Student: How can a nanobody grip a surface that mixes greasy helical side chains with charged ones, which are costly to strip of water? The target is the glycine--tRNA ligase beta subunit from Gammaproteobacteria, possibly just one domain of it.

Target: MLARRPTRPADFDARMKAVSHFRTLEAASALAAANKRVSNILAKSDETLNERVNAATLKEPEEIALAMQVVVLRDKLEPYFAEGRYQEALVELAELRDVIDAFFEKVMVNVEDKELRINRLSMLEKLRELFLRVADISLLQ

Starting nanobody: EVQLVESGGGVVQPGGSLRLSCVASRIEFGGSMPAWYRQTPGNQRDWLATISGDDHPVYADSVKGRFTVSRDNAKNTVYLQMNSLRPEDTALYYCRDTFGDYWGQGTLVTVSS

The predicted pose of the binder on its target:
Amino acid sequence: MLARRPTRPADFDARMKAVSHFRTLEAASALAAANKRVSNILAKSDETLNERVNAATLKEPEEIALAMQVVVLRDKLEPYFAEGRYQEALVELAELRDVIDAFFEKVMVNVEDKELRINRLSMLEKLRELFLRVADISLLQ
Amino acid sequence: EVQLVESGGGVVQPGGSLRLSCVASRIEFGGSMPAWYRQTPGNQRDWLATISGDDHPVYADSVKGRFTVSRDNAKNTVYLQMNSLRPEDTALYYCRDTFGDYWGQGTLVTVSS
């Protein structure tokens, strides 16, 4: 599909794409690192996860912020894909980096409380699903 | 069927205050994370605030310090207290059940002289 991009002979167009491509590479790198971390945690678990994150079990501010940002970004990305605004979508998704880092810094996933552990794993599954929705964006690089 | 009904919108002068309410049926906000959004014509809905089961609020930077989200589980209602309103706060305001993808119909807030 990348090879099918229409030819654009204008030199100014090529310069603008180079700047956008650099930002997309930074965003894609951040996303790949976050996805690898989340996927590794999920791969180590045999737990049956909840279909829906239980809001009553979200205790720490950092896990609440992550859960909310995953939902917000899911909604934002839907029209971006419909409108072909892939670079903007990837830049938005990369902004999760700080929220994800804060979550892993302050929140323990593998706690003894099973309900809490499964809820945290279920939220990470939702985050992973969001990353997978944008995998095609990274291939546009 | 889940229904969310917003109310409390209206016309207010800059610097004024409004309190929005959202009442839910067939879902209990006590086990949910309700959120407020707003939308101007031609734009996406922007998230504003949400409140967790432990009543911990989280806000978008654009409204932090001016808006307060709260809830009353006995009335199955979530509130948005909006203070120091500005003309750019003019929008259609929606409440949402975050994880269930249920939206209200919206209530209009107009901030103008």
């Amino acid at each position: 599909m990348l090879a099918r991009r229409p030819t654009r002979p204008a030199d100014f167009d090529a310069r603008m794409k180079a700047v956008s491509h650099f930002r997309t590479l930074e965003a894609a790198s951040a996303l790949a690192a976050a996805n690898k971390r989340v996927s590794n945690i999920l791969a180590k678990s045999d737990e049956t996860l909840n279909e829906r994150v239980n809001a009553a079990t979200l205790k720490e501010p950092e896990e609440i912020a992550l859960a909310m940002q995953v939902v917000v970004l899911r909604d934002k990305l839907e029209p971006y894909f419909a409108e072909g605004r892939y670079q903007e979508a990837l830049v938005e998704l990369a902004e999760l980096r700080d929220v994800i880092d804060a979550f892993f810094e302050k929140v323990m996933v593998n706690v003894e409380d099973k309900e809490l552990r499964i809820n945290r794993l279920s939220m990470l599954e939702k985050l992973r699903e969001l990353f997978l929705r944008v995998a095609d964006i990274s291939l546009l690089q | 069927e889940v229904q969310l009904v917003e109310s409390g919108g209206g016309v207010v002068q800059p610097g004024g205050s409004l309190r929005l309410s959202c009442v839910a049926s067939r879902i209990e906000f006590g086990g949910s994370m309700p959120a407020w959004y707003r939308q101007t014509p031609g734009n996406q809905r922007d998230w504003l605030a949400t409140i967790s089961g432990d009543d911990h609020p989280v806000y978008a930077d654009s409204v932090k310090g001016r808006f307060t989200v709260s809830r009353d589980n006995a009335k199955n209602t979530v509130y948005l207290q909006m203070n120091s309103l500005r003309p750019e706060d003019t929008a259609l305001y929606y409440c949402r059940d975050t994880f269930g993808d249920y939206w209200g119909q919206g209530t209009l807030v107009t901030v103008s002289s």

Tutor: It has to match both shape and charge. Every structure and binding verdict here comes from computation, with nothing measured. Numbering is sequential along each chain, with no antibody scheme. The nanobody initially rests on the target's I64, A67, M68, V71 and V72 and a neighbouring loop, with salt bridges to target R52 and D75.

Student: What does the change F99Y in the binder's CDR3 do?

Tutor: It is predicted to be harmless. Phenylalanine packs against target V53, A55, L58 and V71. Tyrosine keeps V53 and V71 and hydrogen-bonds to the backbone of A67, perhaps offsetting the lost packing. The start remains the current lead.

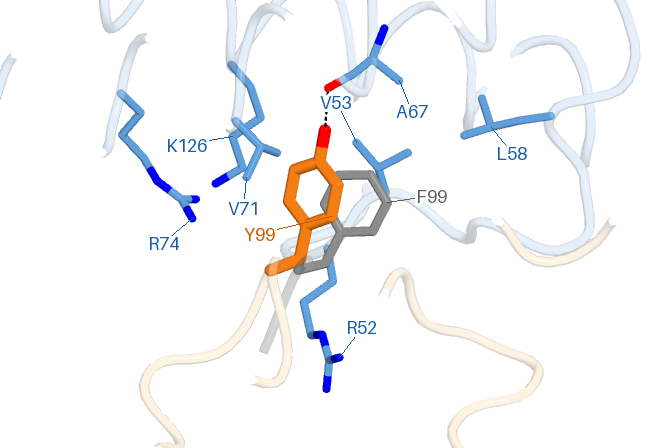
F99Y near target V53, A67 and V71, with the old side chain gray, the new orange and target residues blue. Dashes in these pictures mark polar contacts in a single prediction; the description keeps to bonds found in a majority of the models.

Student: And R96V, also in CDR3?

Tutor: This variant is a poorer predicted binder, with no reliable placement. Arginine bridges to target D75, despite lying near the positive R74. Valine cannot, which suggests the bridge outweighs the repulsion.

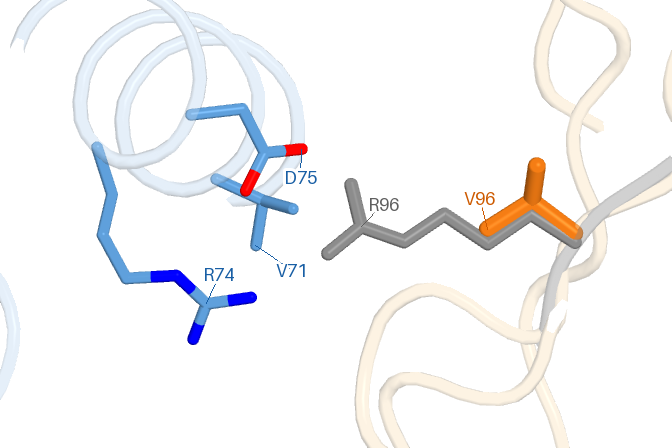
R96V overlaid on the earlier pose, beside target R74 and D75.

Student: What about F99I?

Tutor: Predicted binding holds level. Isoleucine keeps only the A55 packing and adds a backbone hydrogen bond to target R52. Binder D97 loses its bridge to R52, and T98 leaves V71. The contacts don't explain why this costs nothing, and the lead stays.

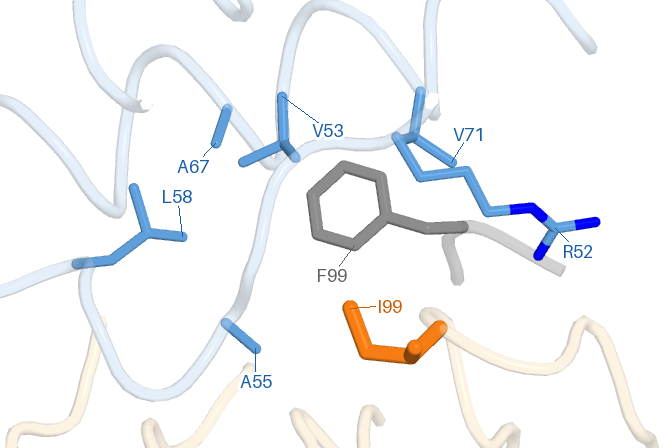
F99I with target R52, A55 and V71.

Student: How does G53W in CDR2 fare?

Tutor: It is predicted to diminish binding. Glycine only grazes target A55 and A56, and with tryptophan the model finds no convincing pose. The double ring may be too large here.

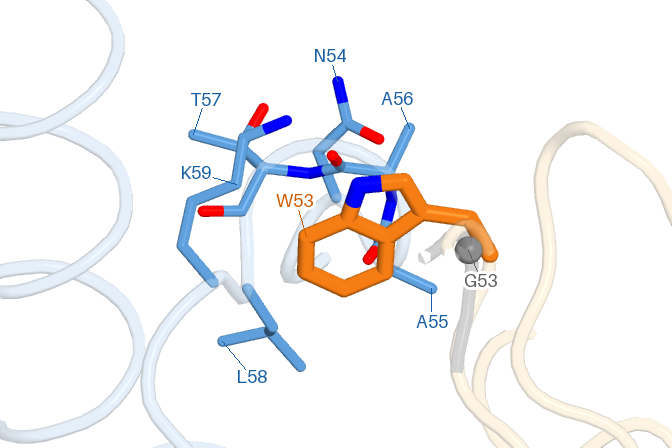
G53W overlaid on the earlier pose, near target A55 and A56.

Student: And S32G in CDR1?

Tutor: It is predicted to be neutral, and is not kept. Serine brushes target A55, and glycine brushes A55 and R52, while binder E28 gains a backbone hydrogen bond to R52. The serine side chain seems to contribute little.

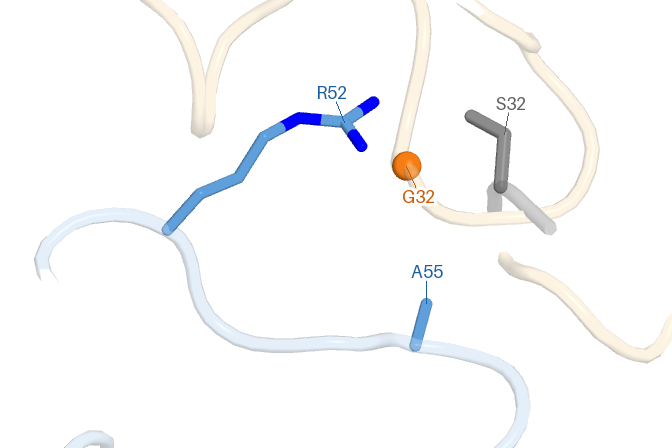
S32G beside target R52 and A55.

Student: What about T50F in CDR2 with D101Q in CDR3?

Tutor: The pair is less likely to bind, by the model. T50 packs on target M68, D101 has no steady partner, and the variant has no trustworthy pose. Crowding at M68 is plausible, but neither change can be blamed alone.

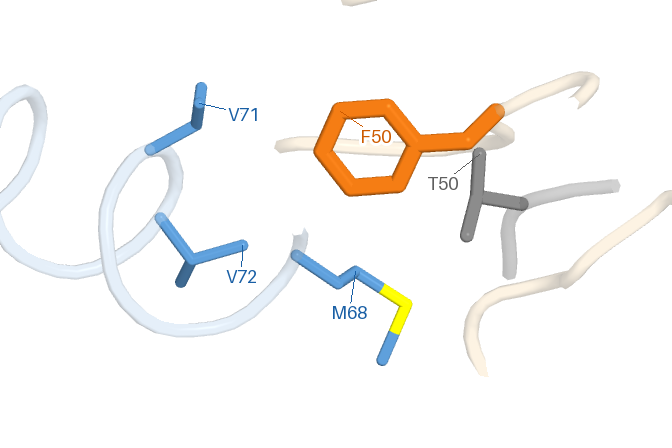
T50F with target M68, V71 and V72.

Student: What does A35R in CDR1 do?

Tutor: It leaves predicted binding about the same. Alanine has no steady contact, whereas arginine packs on target V71 and bridges to D75. Binder R96 also gains a bridge to E78 and escapes R74. The cost of burying another charge may cancel these gains, and the lead stands.

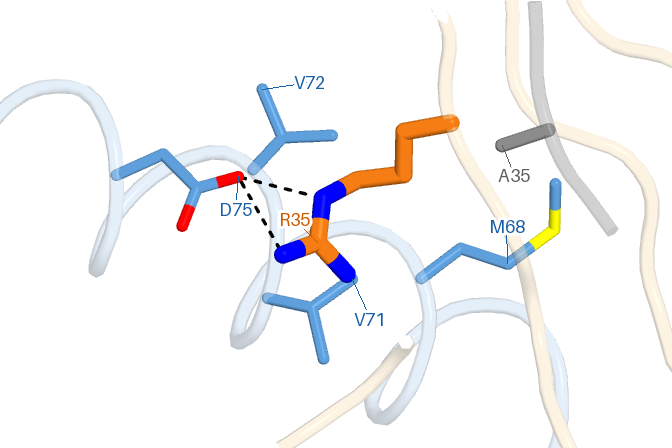
A35R with target V71 and D75.

Student: And T50Q by itself?

Tutor: It is predicted to be harmful. Threonine's packing on target M68 gives way to an uncertain pose. A compact side chain probably suits that spot better than a long polar one.

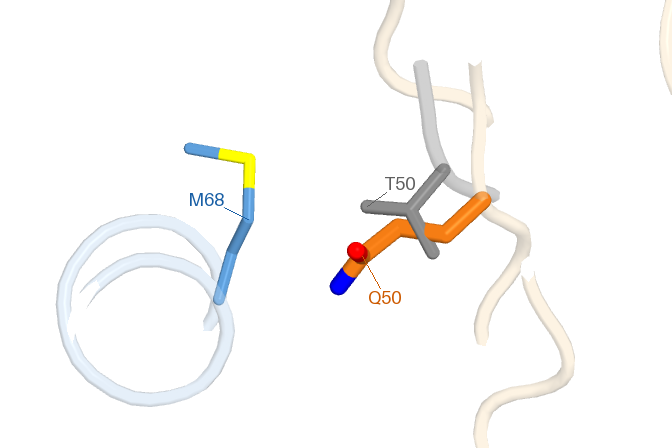
T50Q overlaid on the earlier pose, beside target M68.

Student: What about G53H together with F99L?

Tutor: This is a better predicted binder and becomes the current lead. Histidine packs on target A55 and I64, where glycine made only glancing contact with the loop. Leucine retains just A55 of phenylalanine's partners. Binder W47 also reaches target K76, and S52 packs on M68. Histidine may fill space that tryptophan overfills, but the credit belongs to the pair.

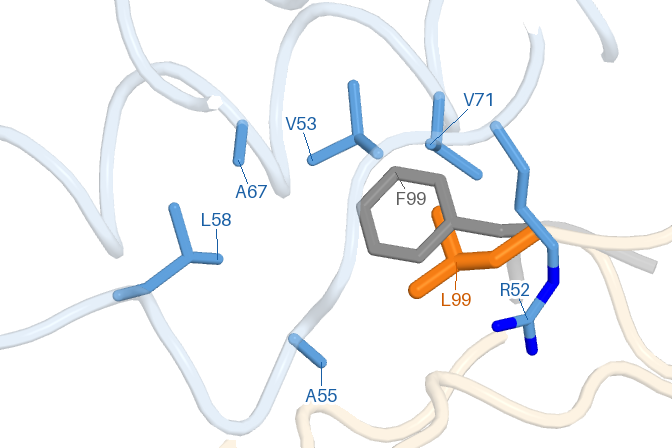
F99L with target V53, A55, L58 and V71.

Student: And G100N in CDR3?

Tutor: It is predicted to diminish binding. Glycine skims target R52, while asparagine packs on it and hydrogen-bonds to the backbone of V53. However, binder D97 loses its bridge to R52, and T50 leaves V72. The new contacts apparently fail to repay those losses.

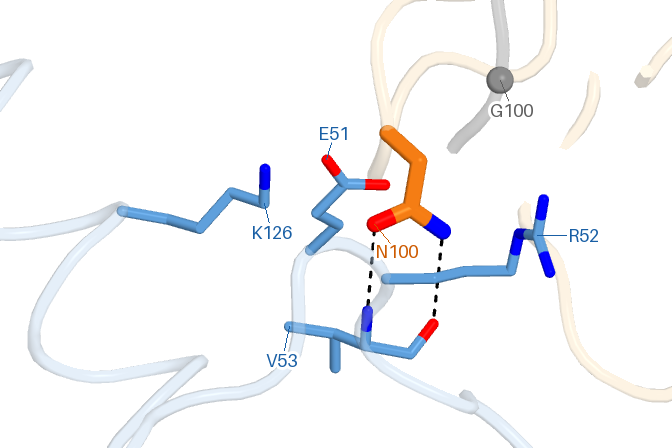
G100N near target R52 and V53.

Student: What about M33Y in CDR1 with H56W in CDR2?

Tutor: That makes a poorer predicted binder. Tyrosine keeps methionine's packing on target A67 and M68 and adds A55 and V71. Position 56 only grazes M68 with either side chain. The contacts don't account for the decline.

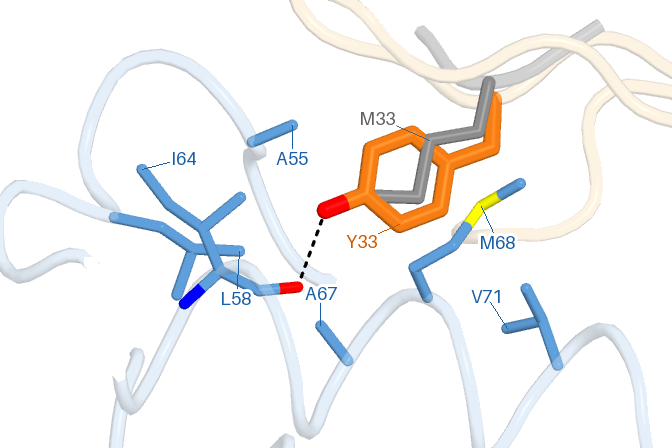
M33Y among target A55, A67, M68 and V71.

Student: And S52H with D54A, both in CDR2?

Tutor: The variant is far less likely to bind, by the model, and cannot be placed with confidence. In the lead, binder S52 packs on target M68, and D54 brushes I64. Histidine may crowd the helix, though losing aspartate could matter too.

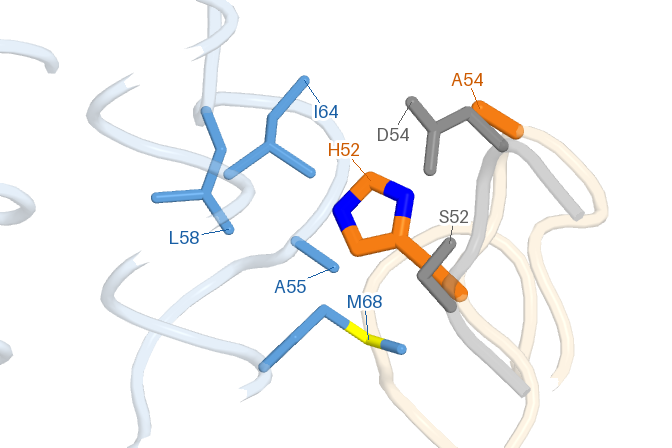
S52H and D54A near target I64 and M68.

Student: What does L99I do?

Tutor: It is predicted to be very harmful. Packing moves from target A55 to R52 and V53. Binder H53 gains loop contacts, but W47 loses D75 and K76, and T50 loses V72. Isoleucine is tolerated in the starting design, so its branching near the backbone may matter only with H53 present.

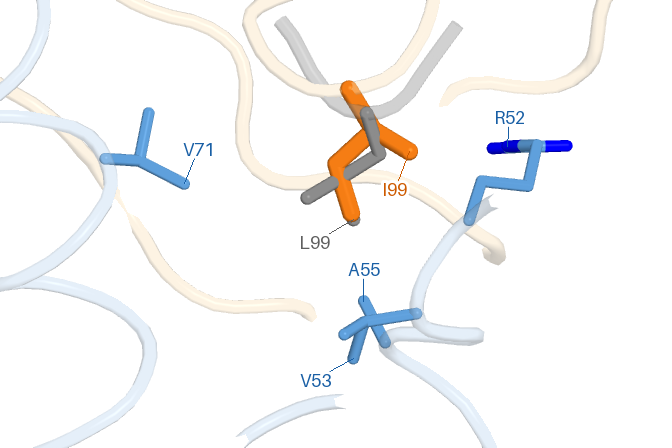
L99I with target R52, V53 and A55.

Student: And V58F in the binder's CDR2?

Tutor: It is predicted to boost binding, and this variant becomes the current lead. Valine packs on target M68 and V72, whereas phenylalanine covers I64, A65 and M68 as the pose shifts. Binder M33 trades A67 for A55 and I64, Q44 reaches P79, and W47 leaves D75 and K76. The broad ring probably suits this greasy stretch of helix.

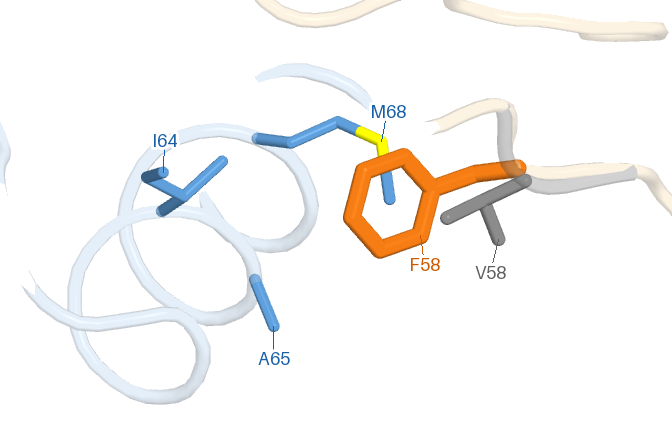
V58F against target I64, A65 and M68, with the old binder overlaid on the new pose.

Student: What about S52D with R96M?

Tutor: This is a much poorer predicted binder. Aspartate, like serine in this lead, only brushes target I64. Methionine gives up the D75 bridge and merely grazes V71. That echoes R96V, although a charge beside I64 may also hurt.

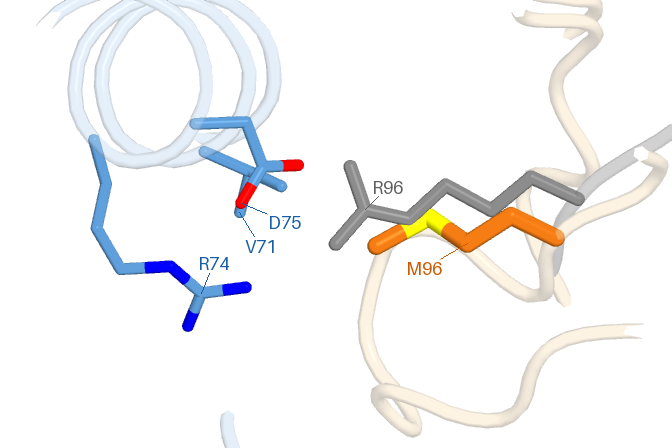
R96M with target V71, R74 and D75.

Student: And G31P in CDR1 with F58N?

Tutor: Together they are predicted to diminish binding sharply, leaving no dependable pose. Asparagine replaces the ring lying on target I64, A65 and M68. Proline stiffens the loop where glycine skims A55 and A56. Either could be responsible.

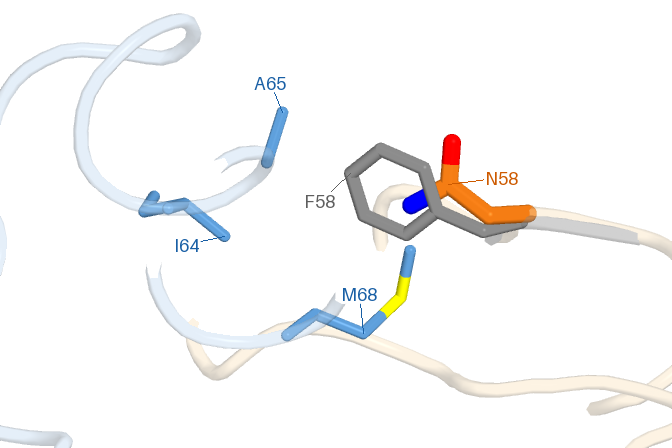
F58N overlaid on the earlier pose, near target I64, A65 and M68.

Student: What does S52N do alone?

Tutor: It is predicted to be very harmful. Asparagine packs on target I64, which serine only brushes, and binder M33 loses that residue. A polar amide may be displacing a better hydrophobic partner. All the variants that enlarge S52 fare badly, though only this one isolates the position.

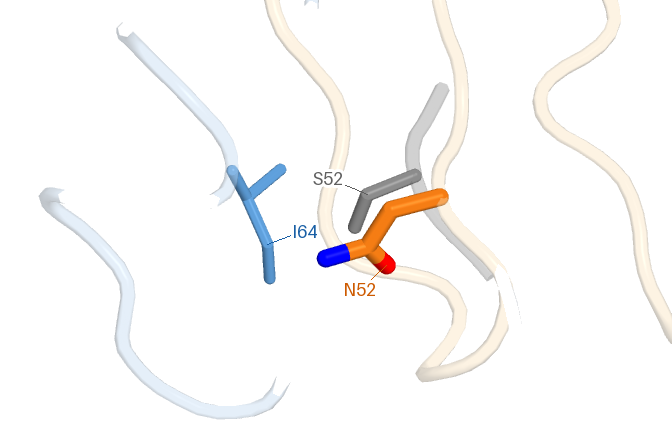
S52N beside target I64.

Student: Which design is best overall?

Tutor: The one carrying G53H, V58F and F99L. It is a far better predicted binder than the start, with moderate confidence in its interface.

Final nanobody: EVQLVESGGGVVQPGGSLRLSCVASRIEFGGSMPAWYRQTPGNQRDWLATISHDDHPFYADSVKGRFTVSRDNAKNTVYLQMNSLRPEDTALYYCRDTLGDYWGQGTLVTVSS

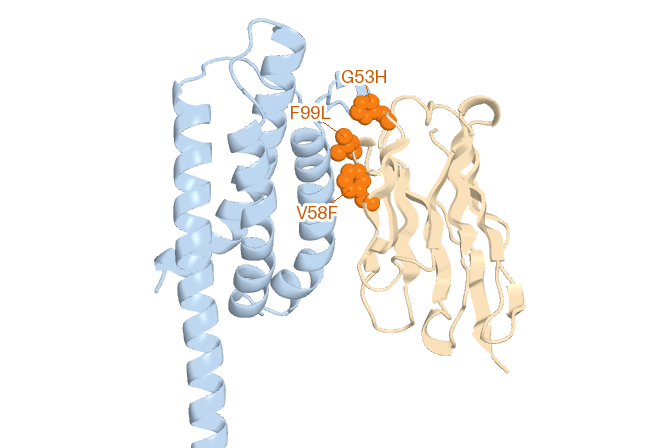
The final complex, with the target pale blue, the binder pale orange and the side chains that differ from the start as orange spheres.

Student: So what does this target want from a binder?

Tutor: The predictions favor hydrophobic cover for the target's I64, A65, M68, V71 and V72, supplied by binder F58, M33, W47 and compact threonines at 50 and 98. At the target loop, they favor histidine at 53, which hydrogen-bonds to the backbones of A55 and L58, paired with leucine at 99 against V53 and A55.

At the polar edge, they favor keeping arginine at 96 for target D75. In the final model, binder Y37 also hydrogen-bonds to D75, D101 bridges to R74, and Q44 meets K76 and P79.

They disfavor enlarging binder S52, T50 or G100, putting tryptophan at 53, and combining isoleucine at 99 with H53. An added contact offers little when it displaces a useful one nearby.